Side-chain swaps in a minibinder against a PadR family protein

The starting design is a helical minibinder of 92 residues that rests its first and third helices against the target, a transcription regulator PadR N-terminal domain-containing protein. All structures here are computer models, and all effects on binding are predicted from them rather than measured.

Target sequence: MAQQEALAADLLRGHTDTIVLGVLRGGDRYGFEIFKTIRDATGGAHEIKEATLYATYRRLEKDGLVEAYWGDETQGGRRKYYRITDAGRAVYRSNVATWVATRRVIDSLLNLTETSERGADR

Starting design: SSPEREELLLSLLDEIRKDGGPDAFLDALAEVKKNPELKKEYKAVLNENEDIVMMMAADGHPENALFYYYVNGTLSKKDKEAIEKIKKARAQ

This is the structural model for those sequences.
């Protein structure tokens, strides 16, 4: 029970960077907005903790994959927005390609059924 | 070590902001008030991650900043008033 939840969290954690970059491909966002987008996409199954995402934003910025700017210059509402960079887009594409290739290998090694896989998606 | 400190940070920030708001924050304050070793440990991890604390506070988690100021001994008059408001909300 606890072991299965820990393994699921580890698998998701390995993709946190790619997931955040994916959200930012759709437009600039501030930190809680990114968290909410991911939470809503998972149907509220909180596998990524909010603080983990803020640590991810810090790392992506340090690595040049996103850049940050402050919205609203008034003292009462300053939020830090993130924008994906060209380097971030390249990393996103590379990570997605790696995931697709890895998924295919794992599927083969797990001897998945001959029942057709719906390959209409991209 | 770094992984252990990150886990402490994530647990603390999650506990403070959890649903139900004022109870979790006030319980965390009571814990560190009674436990100087815990307060010292939280102070260290929060100071290492002030940027995350303040970004989360600005994004709608003001309790994170209040807790940070409490363990650092730097609560302003407004901060103390904010804590009193939280206490009154719990009493309701």

On binder helix 1, Leu10 and Leu13 lie against target Ala51, and Arg17 pairs with target Glu50. On helix 3, Asn49, Asp51 and Ile52 meet target Arg58, while Ile52, Met55, Met56 and Asp59 gather around target Tyr54. Each trial makes one swap in the current lead, which is initially this design.

Trial 1 swaps His61 to Asn, in the loop after helix 3, and is predicted to be neutral. The histidine touches and hydrogen-bonds to target Glu50, whereas asparagine makes no lasting contact, so that bond seems to contribute little. The current lead keeps His61.

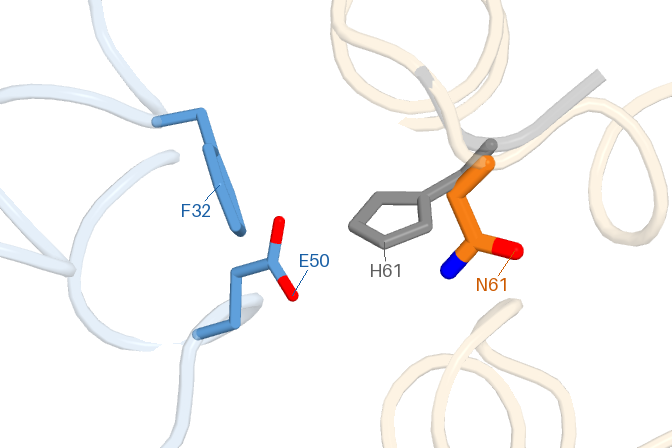
His61 to Asn, with the old side chain in gray, the new one in orange, and target Phe32 and Glu50 in blue. These views use one predicted model apiece and draw its polar contacts as dashes; some don't hold up in repeat predictions, and the text doesn't count them.

Trial 2, Asn49 to Asp on helix 3, ranks far worse. The asparagine hydrogen-bonds to target Arg58, and with aspartate the binder cannot be placed reliably. An acid might seem a natural partner for arginine, but binder Asp51 already fills that role, and another negative charge nearby may be unfavorable.

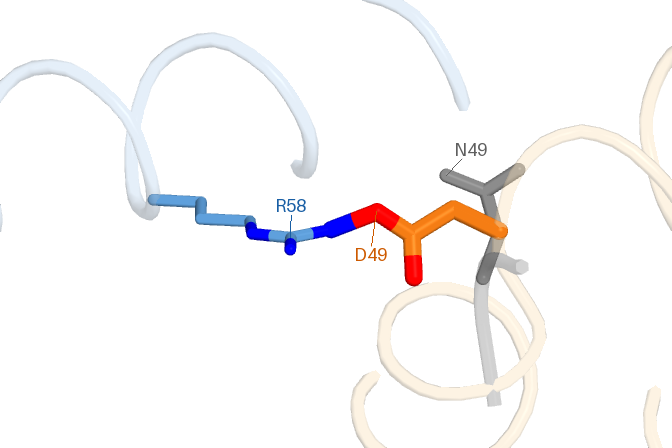
Asn49 to Asp beside target Arg58.

In trial 3, Met55 to Gln on helix 3 ranks far better and becomes the current lead. Glutamine keeps methionine's packing against target Tyr54 and Lys80 and adds a hydrogen bond to target Tyr82. Binder Ala58 also comes to rest on target Gly77. The gain probably comes from a side chain of similar reach whose polar tip can engage the tyrosine hydroxyl.

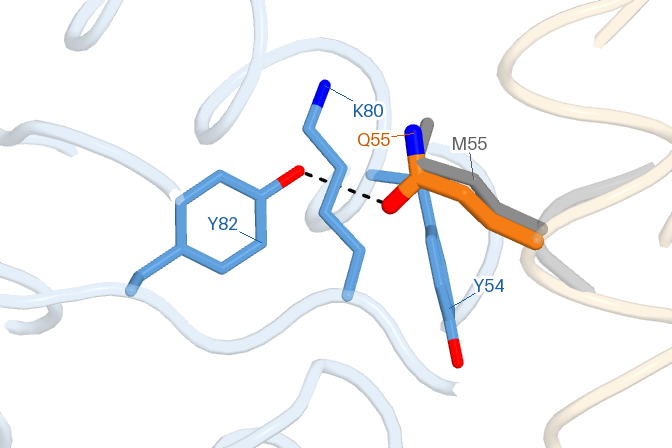
Met55 to Gln among target Tyr54, Lys80 and Tyr82.

Trial 4 changes Asp14 to Leu on helix 1, and the variant ranks lower. Aspartate only grazes target Lys49, Glu50 and Ala51. Leucine settles against Glu50, but binder His61 loses its packing there and binder Leu13 loses Ala51. The new contact, a nonpolar group against a charged residue, apparently fails to repay those losses.

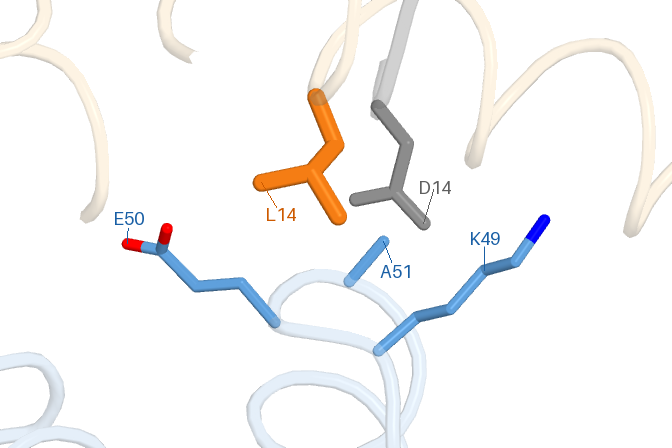
Asp14 to Leu near target Lys49, Glu50 and Ala51.

Ile52 to Ala, on helix 3, is predicted to be strongly deleterious in trial 5. Isoleucine fits against Tyr54, Ala55 and Arg58 on a target helix, and the alanine variant has no dependable docked arrangement. A lone methyl group probably leaves a hollow in the middle of the interface.

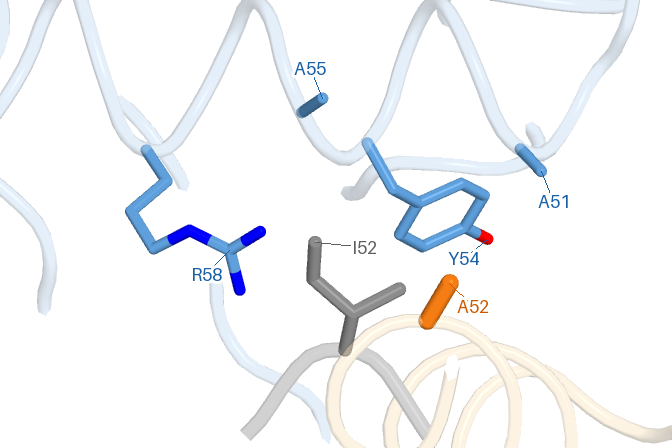
Ile52 to Ala with target Ala51, Tyr54, Ala55 and Arg58.

Trial 6 swaps Asn49 to Phe and ranks far lower. A phenyl ring cannot reproduce the hydrogen bond to target Arg58, and the binder's position becomes uncertain. Together with the aspartate result, this suggests that the site suits a small, neutral, polar side chain.

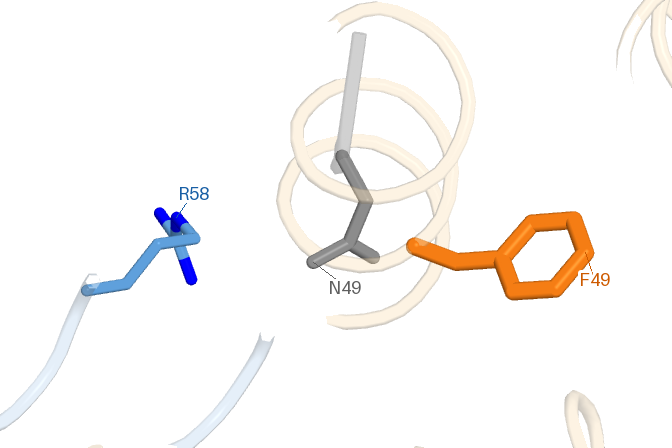
Asn49 to Phe beside target Arg58.

Trial 7, Gln55 to Glu, leaves the ranking about level. Glutamate preserves the contacts with target Tyr54 and Lys80 and the hydrogen bond to Tyr82. It also packs against Tyr82, while binder Ala58 slips off target Gly77. Both amide and acid can accept a hydrogen bond, which may matter more here than charge. Gln55 stays.

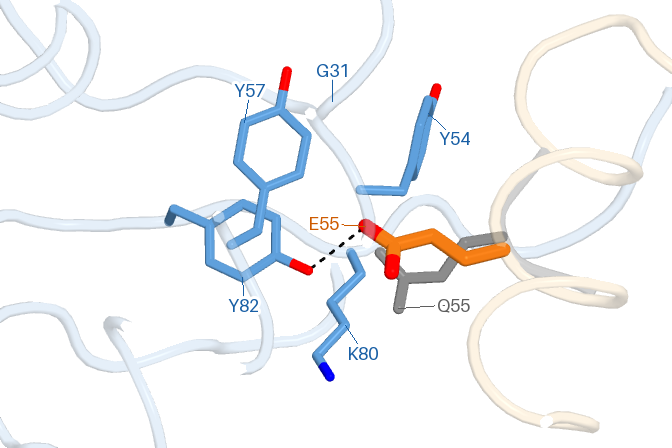
Gln55 to Glu among target Tyr54, Tyr57, Lys80 and Tyr82.

In trial 8, Asp59 to Met on helix 3 ranks much worse. Aspartate nestles among target Tyr30, Phe32 and Tyr54, hydrogen-bonding to Tyr54 and to the backbone of Phe32. The methionine variant gives no trustworthy model of the complex, plausibly because a thioether is a poor substitute for carboxylate oxygens in those bonds.

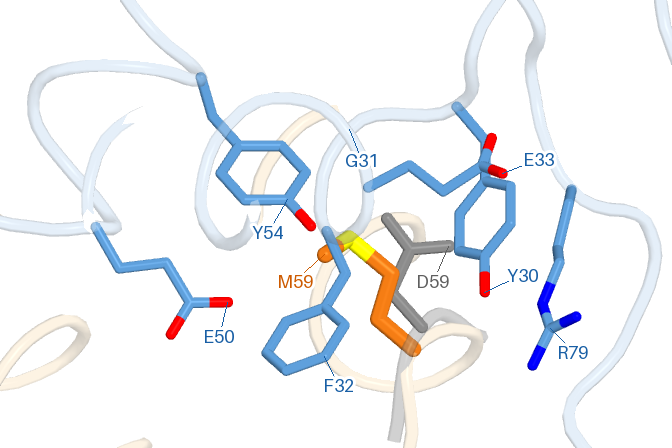
Asp59 to Met, overlaid on the current lead's pose, with target Tyr30, Phe32 and Tyr54.

Trial 9 takes Asp59 to Thr, which is predicted to be highly deleterious. The binder again lacks a clear placement. Threonine is polar, but its short, branched side chain probably cannot span the gap between target Tyr54 and the Phe32 backbone.

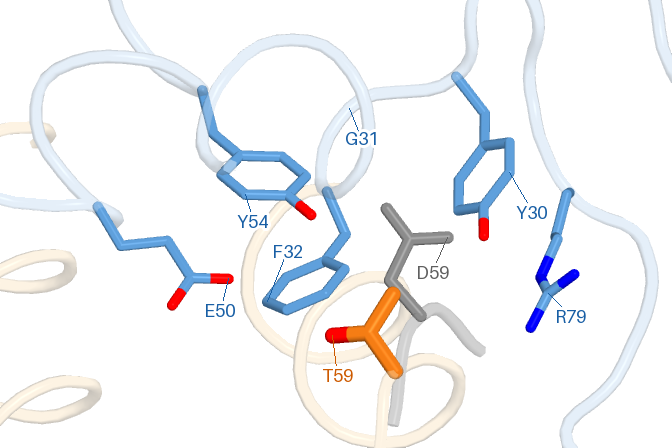
Asp59 to Thr, overlaid on the current lead's pose, near target Tyr30, Phe32 and Tyr54.

With Asp51 to Lys on helix 3, trial 10 ranks far lower. Aspartate forms a salt bridge with target Arg58, and the lysine variant cannot be docked with confidence. Reversing the charge presumably turns attraction into repulsion.

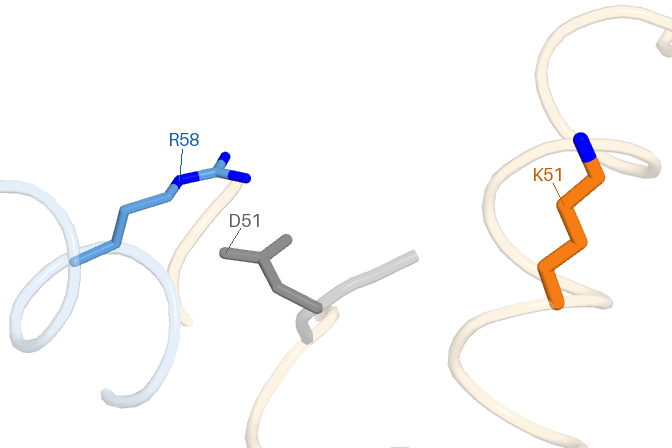
Asp51 to Lys, overlaid on the current lead's pose, beside target Arg58.

Trial 11 swaps Leu9 to Phe on helix 1 and ranks higher, so Phe9 joins Gln55 in the current lead. Neither side chain holds a contact with the target, and the interface therefore does not explain the gain. An effect on the binder's own packing is one possibility.

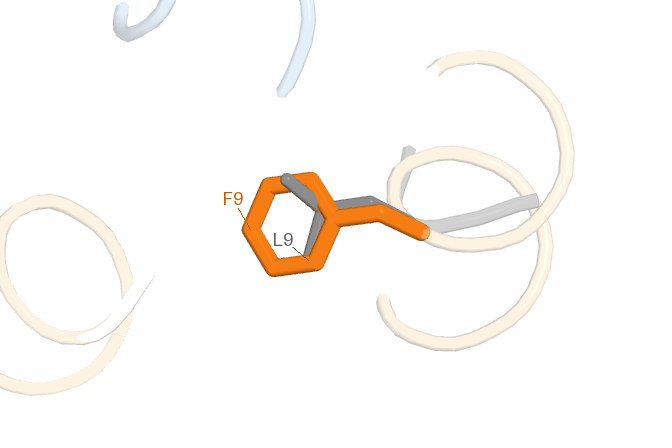
Leu9 to Phe, with no target residue near enough to draw.

Trial 12 repeats Asp59 to Thr, now with Phe9 present, and ranks far worse. Aspartate's network with target Tyr30, Phe32 and Tyr54 again gives way to an uncertain placement, so the change on helix 1 does not make threonine tolerable.

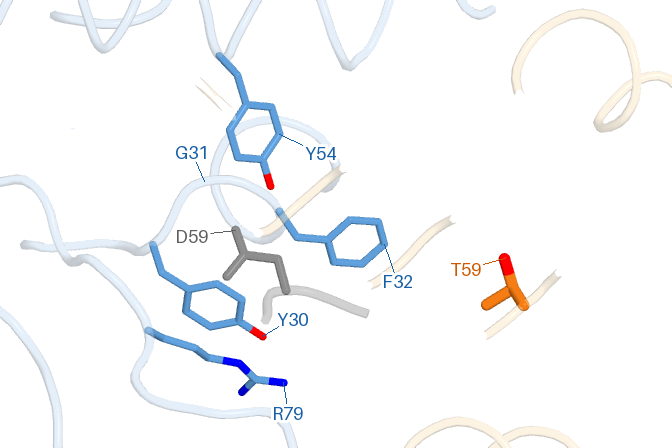
Asp59 to Thr, overlaid on the pose of the Phe9 design, with target Tyr30, Phe32 and Tyr54.

In trial 13, Asp59 to Trp is predicted to be severely deleterious, and no reliable arrangement emerges. The aromatic neighbors on the target might seem to invite another ring, but tryptophan is probably too bulky and cannot accept hydrogen bonds as aspartate does.

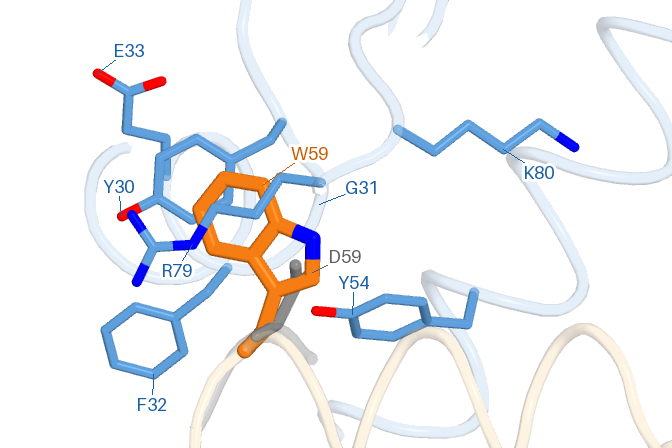
Asp59 to Trp, overlaid on the current lead's pose, among target Tyr30, Phe32, Tyr54 and Arg79.

Trial 14, Glu81 to Lys on helix 5, ranks about the same and is not carried forward. Neither residue engages the target steadily, which likely explains why this charge reversal is tolerated when the one at binder position 51 is not.

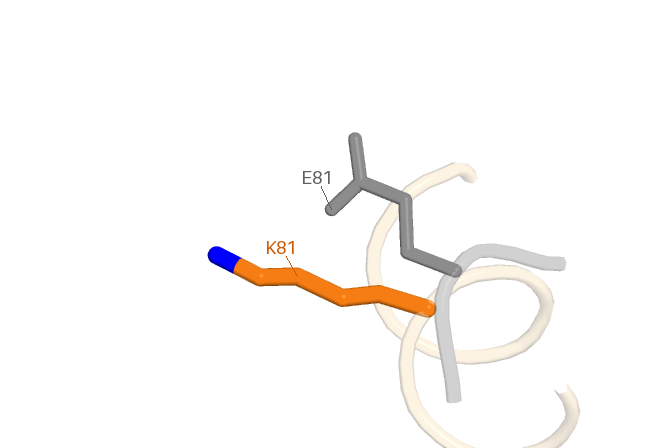
Glu81 to Lys, with no target residue close enough to show.

Asp14 to Gly ranks worse in trial 15. In the current lead, the aspartate leans on target Lys49, and glycine gives up that contact. Glycine may also loosen helix 1. Since leucine ranks lower here too, a negative charge near the lysine may be useful.

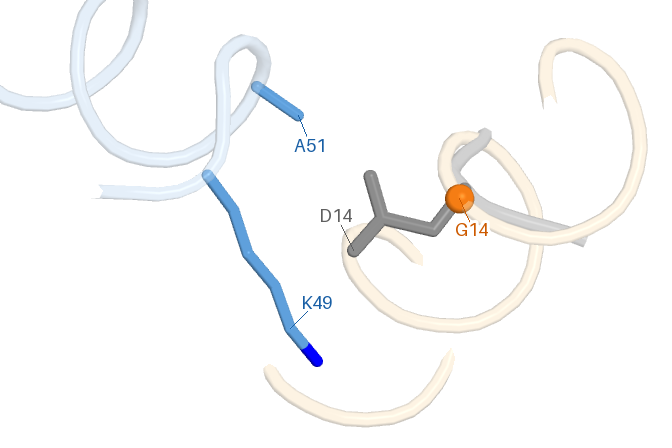
Asp14 to Gly near target Lys49 and Ala51.

Trial 16 changes Ala58 to Leu on helix 3 and is predicted to be deleterious. Alanine sits against Gly77 in a target loop, whereas leucine touches target Trp70 instead. A small side chain probably allows a close approach to the loop that is worth more than the new hydrophobic contact.

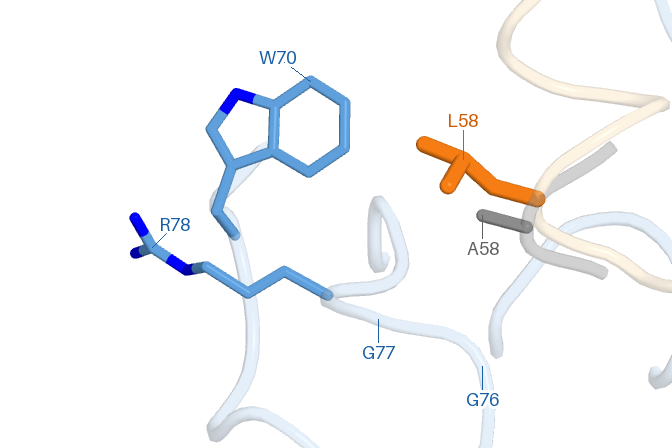
Ala58 to Leu with target Trp70, Gly76, Gly77 and Arg78.

In trial 17, Glu48 to Thr on helix 3 ranks lower. Both residues merely brush target Arg58, so the contacts leave this result unexplained. The loss of a negative charge near the arginine, or threonine's weaker preference for helices, could contribute.

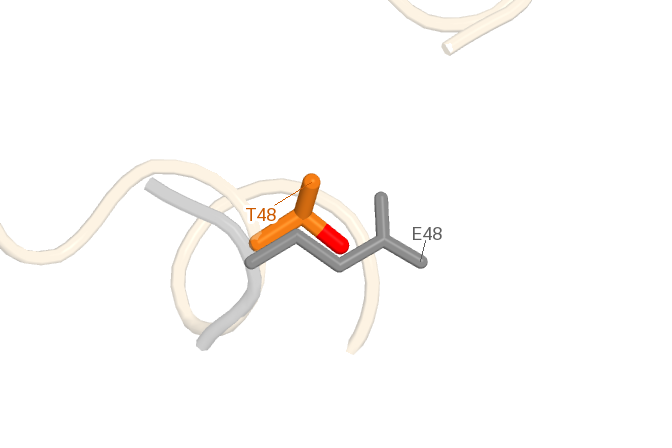
Glu48 to Thr, with no target residue within drawing range.

Trial 18 swaps Leu10 to Val on helix 1, is predicted to be beneficial, and supplies the new current lead. Leucine packs against target Ala51 alone, while valine keeps that contact and adds target Lys49. The shorter side chain may let the helix fit this patch more snugly.

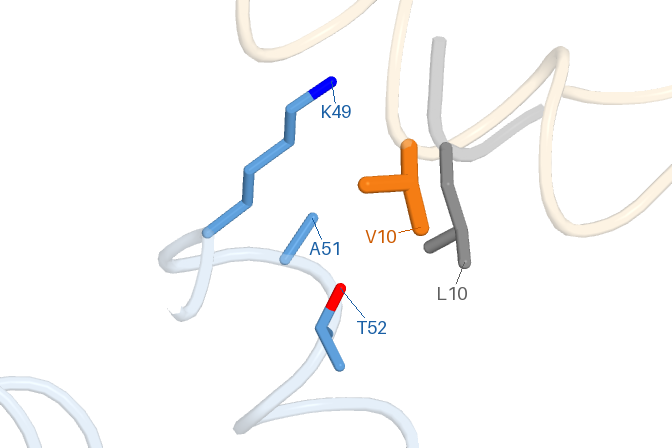
Leu10 to Val beside target Lys49, Ala51 and Thr52.

Trial 19, Asp59 to Gln, ranks much lower, and the binder's placement is again unresolved. Glutamine can form hydrogen bonds, but it is longer and uncharged. Alongside methionine, threonine and tryptophan, it suggests that target Tyr54 and the Phe32 backbone call for aspartate's particular length and charge.

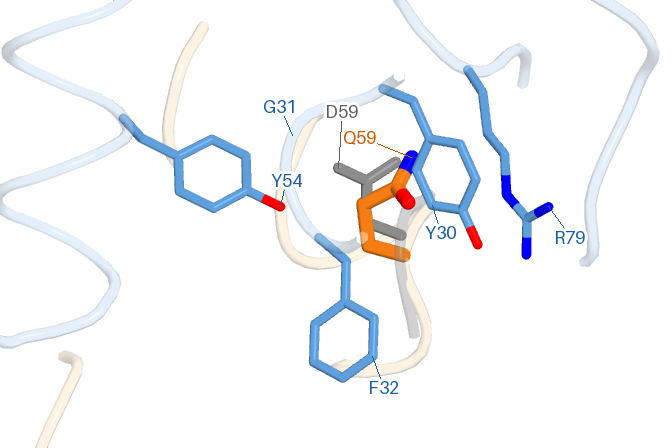
Asp59 to Gln, overlaid on the current lead's pose, with target Tyr30, Phe32 and Tyr54.

The best design overall carries Leu9 to Phe, Leu10 to Val and Met55 to Gln. It ranks far better than the start, and its confidently predicted interface also includes a backbone hydrogen bond from binder Ala58 to target Thr74.

Final design: SSPEREELFVSLLDEIRKDGGPDAFLDALAEVKKNPELKKEYKAVLNENEDIVMQMAADGHPENALFYYYVNGTLSKKDKEAIEKIKKARAQ

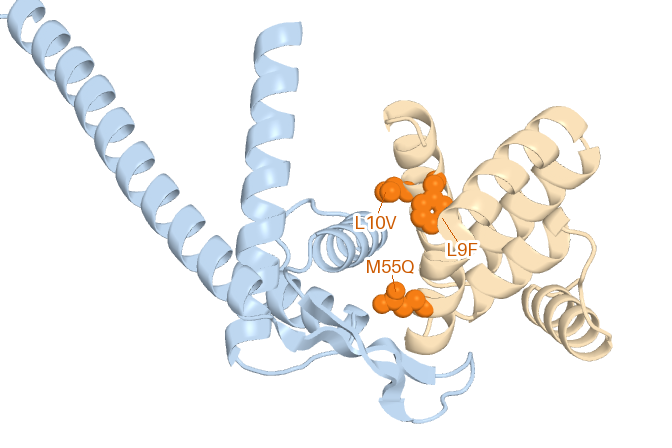
The final complex, with the target in pale blue, the binder in pale orange, and the side chains that differ from the start as orange spheres.

Against this target, the predictions favor a binder anchored by helix 3. They call for aspartate at 59 to bond with target Tyr54 and the Phe32 backbone, and a substantial hydrophobic side chain such as isoleucine at 52. Target Arg58 is best met by a neutral amide at 49 and an acid at 51. At 55, glutamine or glutamate can reach target Tyr82, and alanine at 58 suits the nearby target loop. Smaller preferences include valine at 10 against target Lys49 and Ala51, acids at 14 and 48, and phenylalanine at 9, while positions 61 and 81 tolerate the swaps tried.

The predictions weigh most heavily against replacing binder Asp59, trimming Ile52 to alanine, reversing the charge at 51, or putting an acid or an aromatic ring at 49. A new hydrophobic contact is also disfavored where it displaces existing ones, as with leucine at 14 or 58.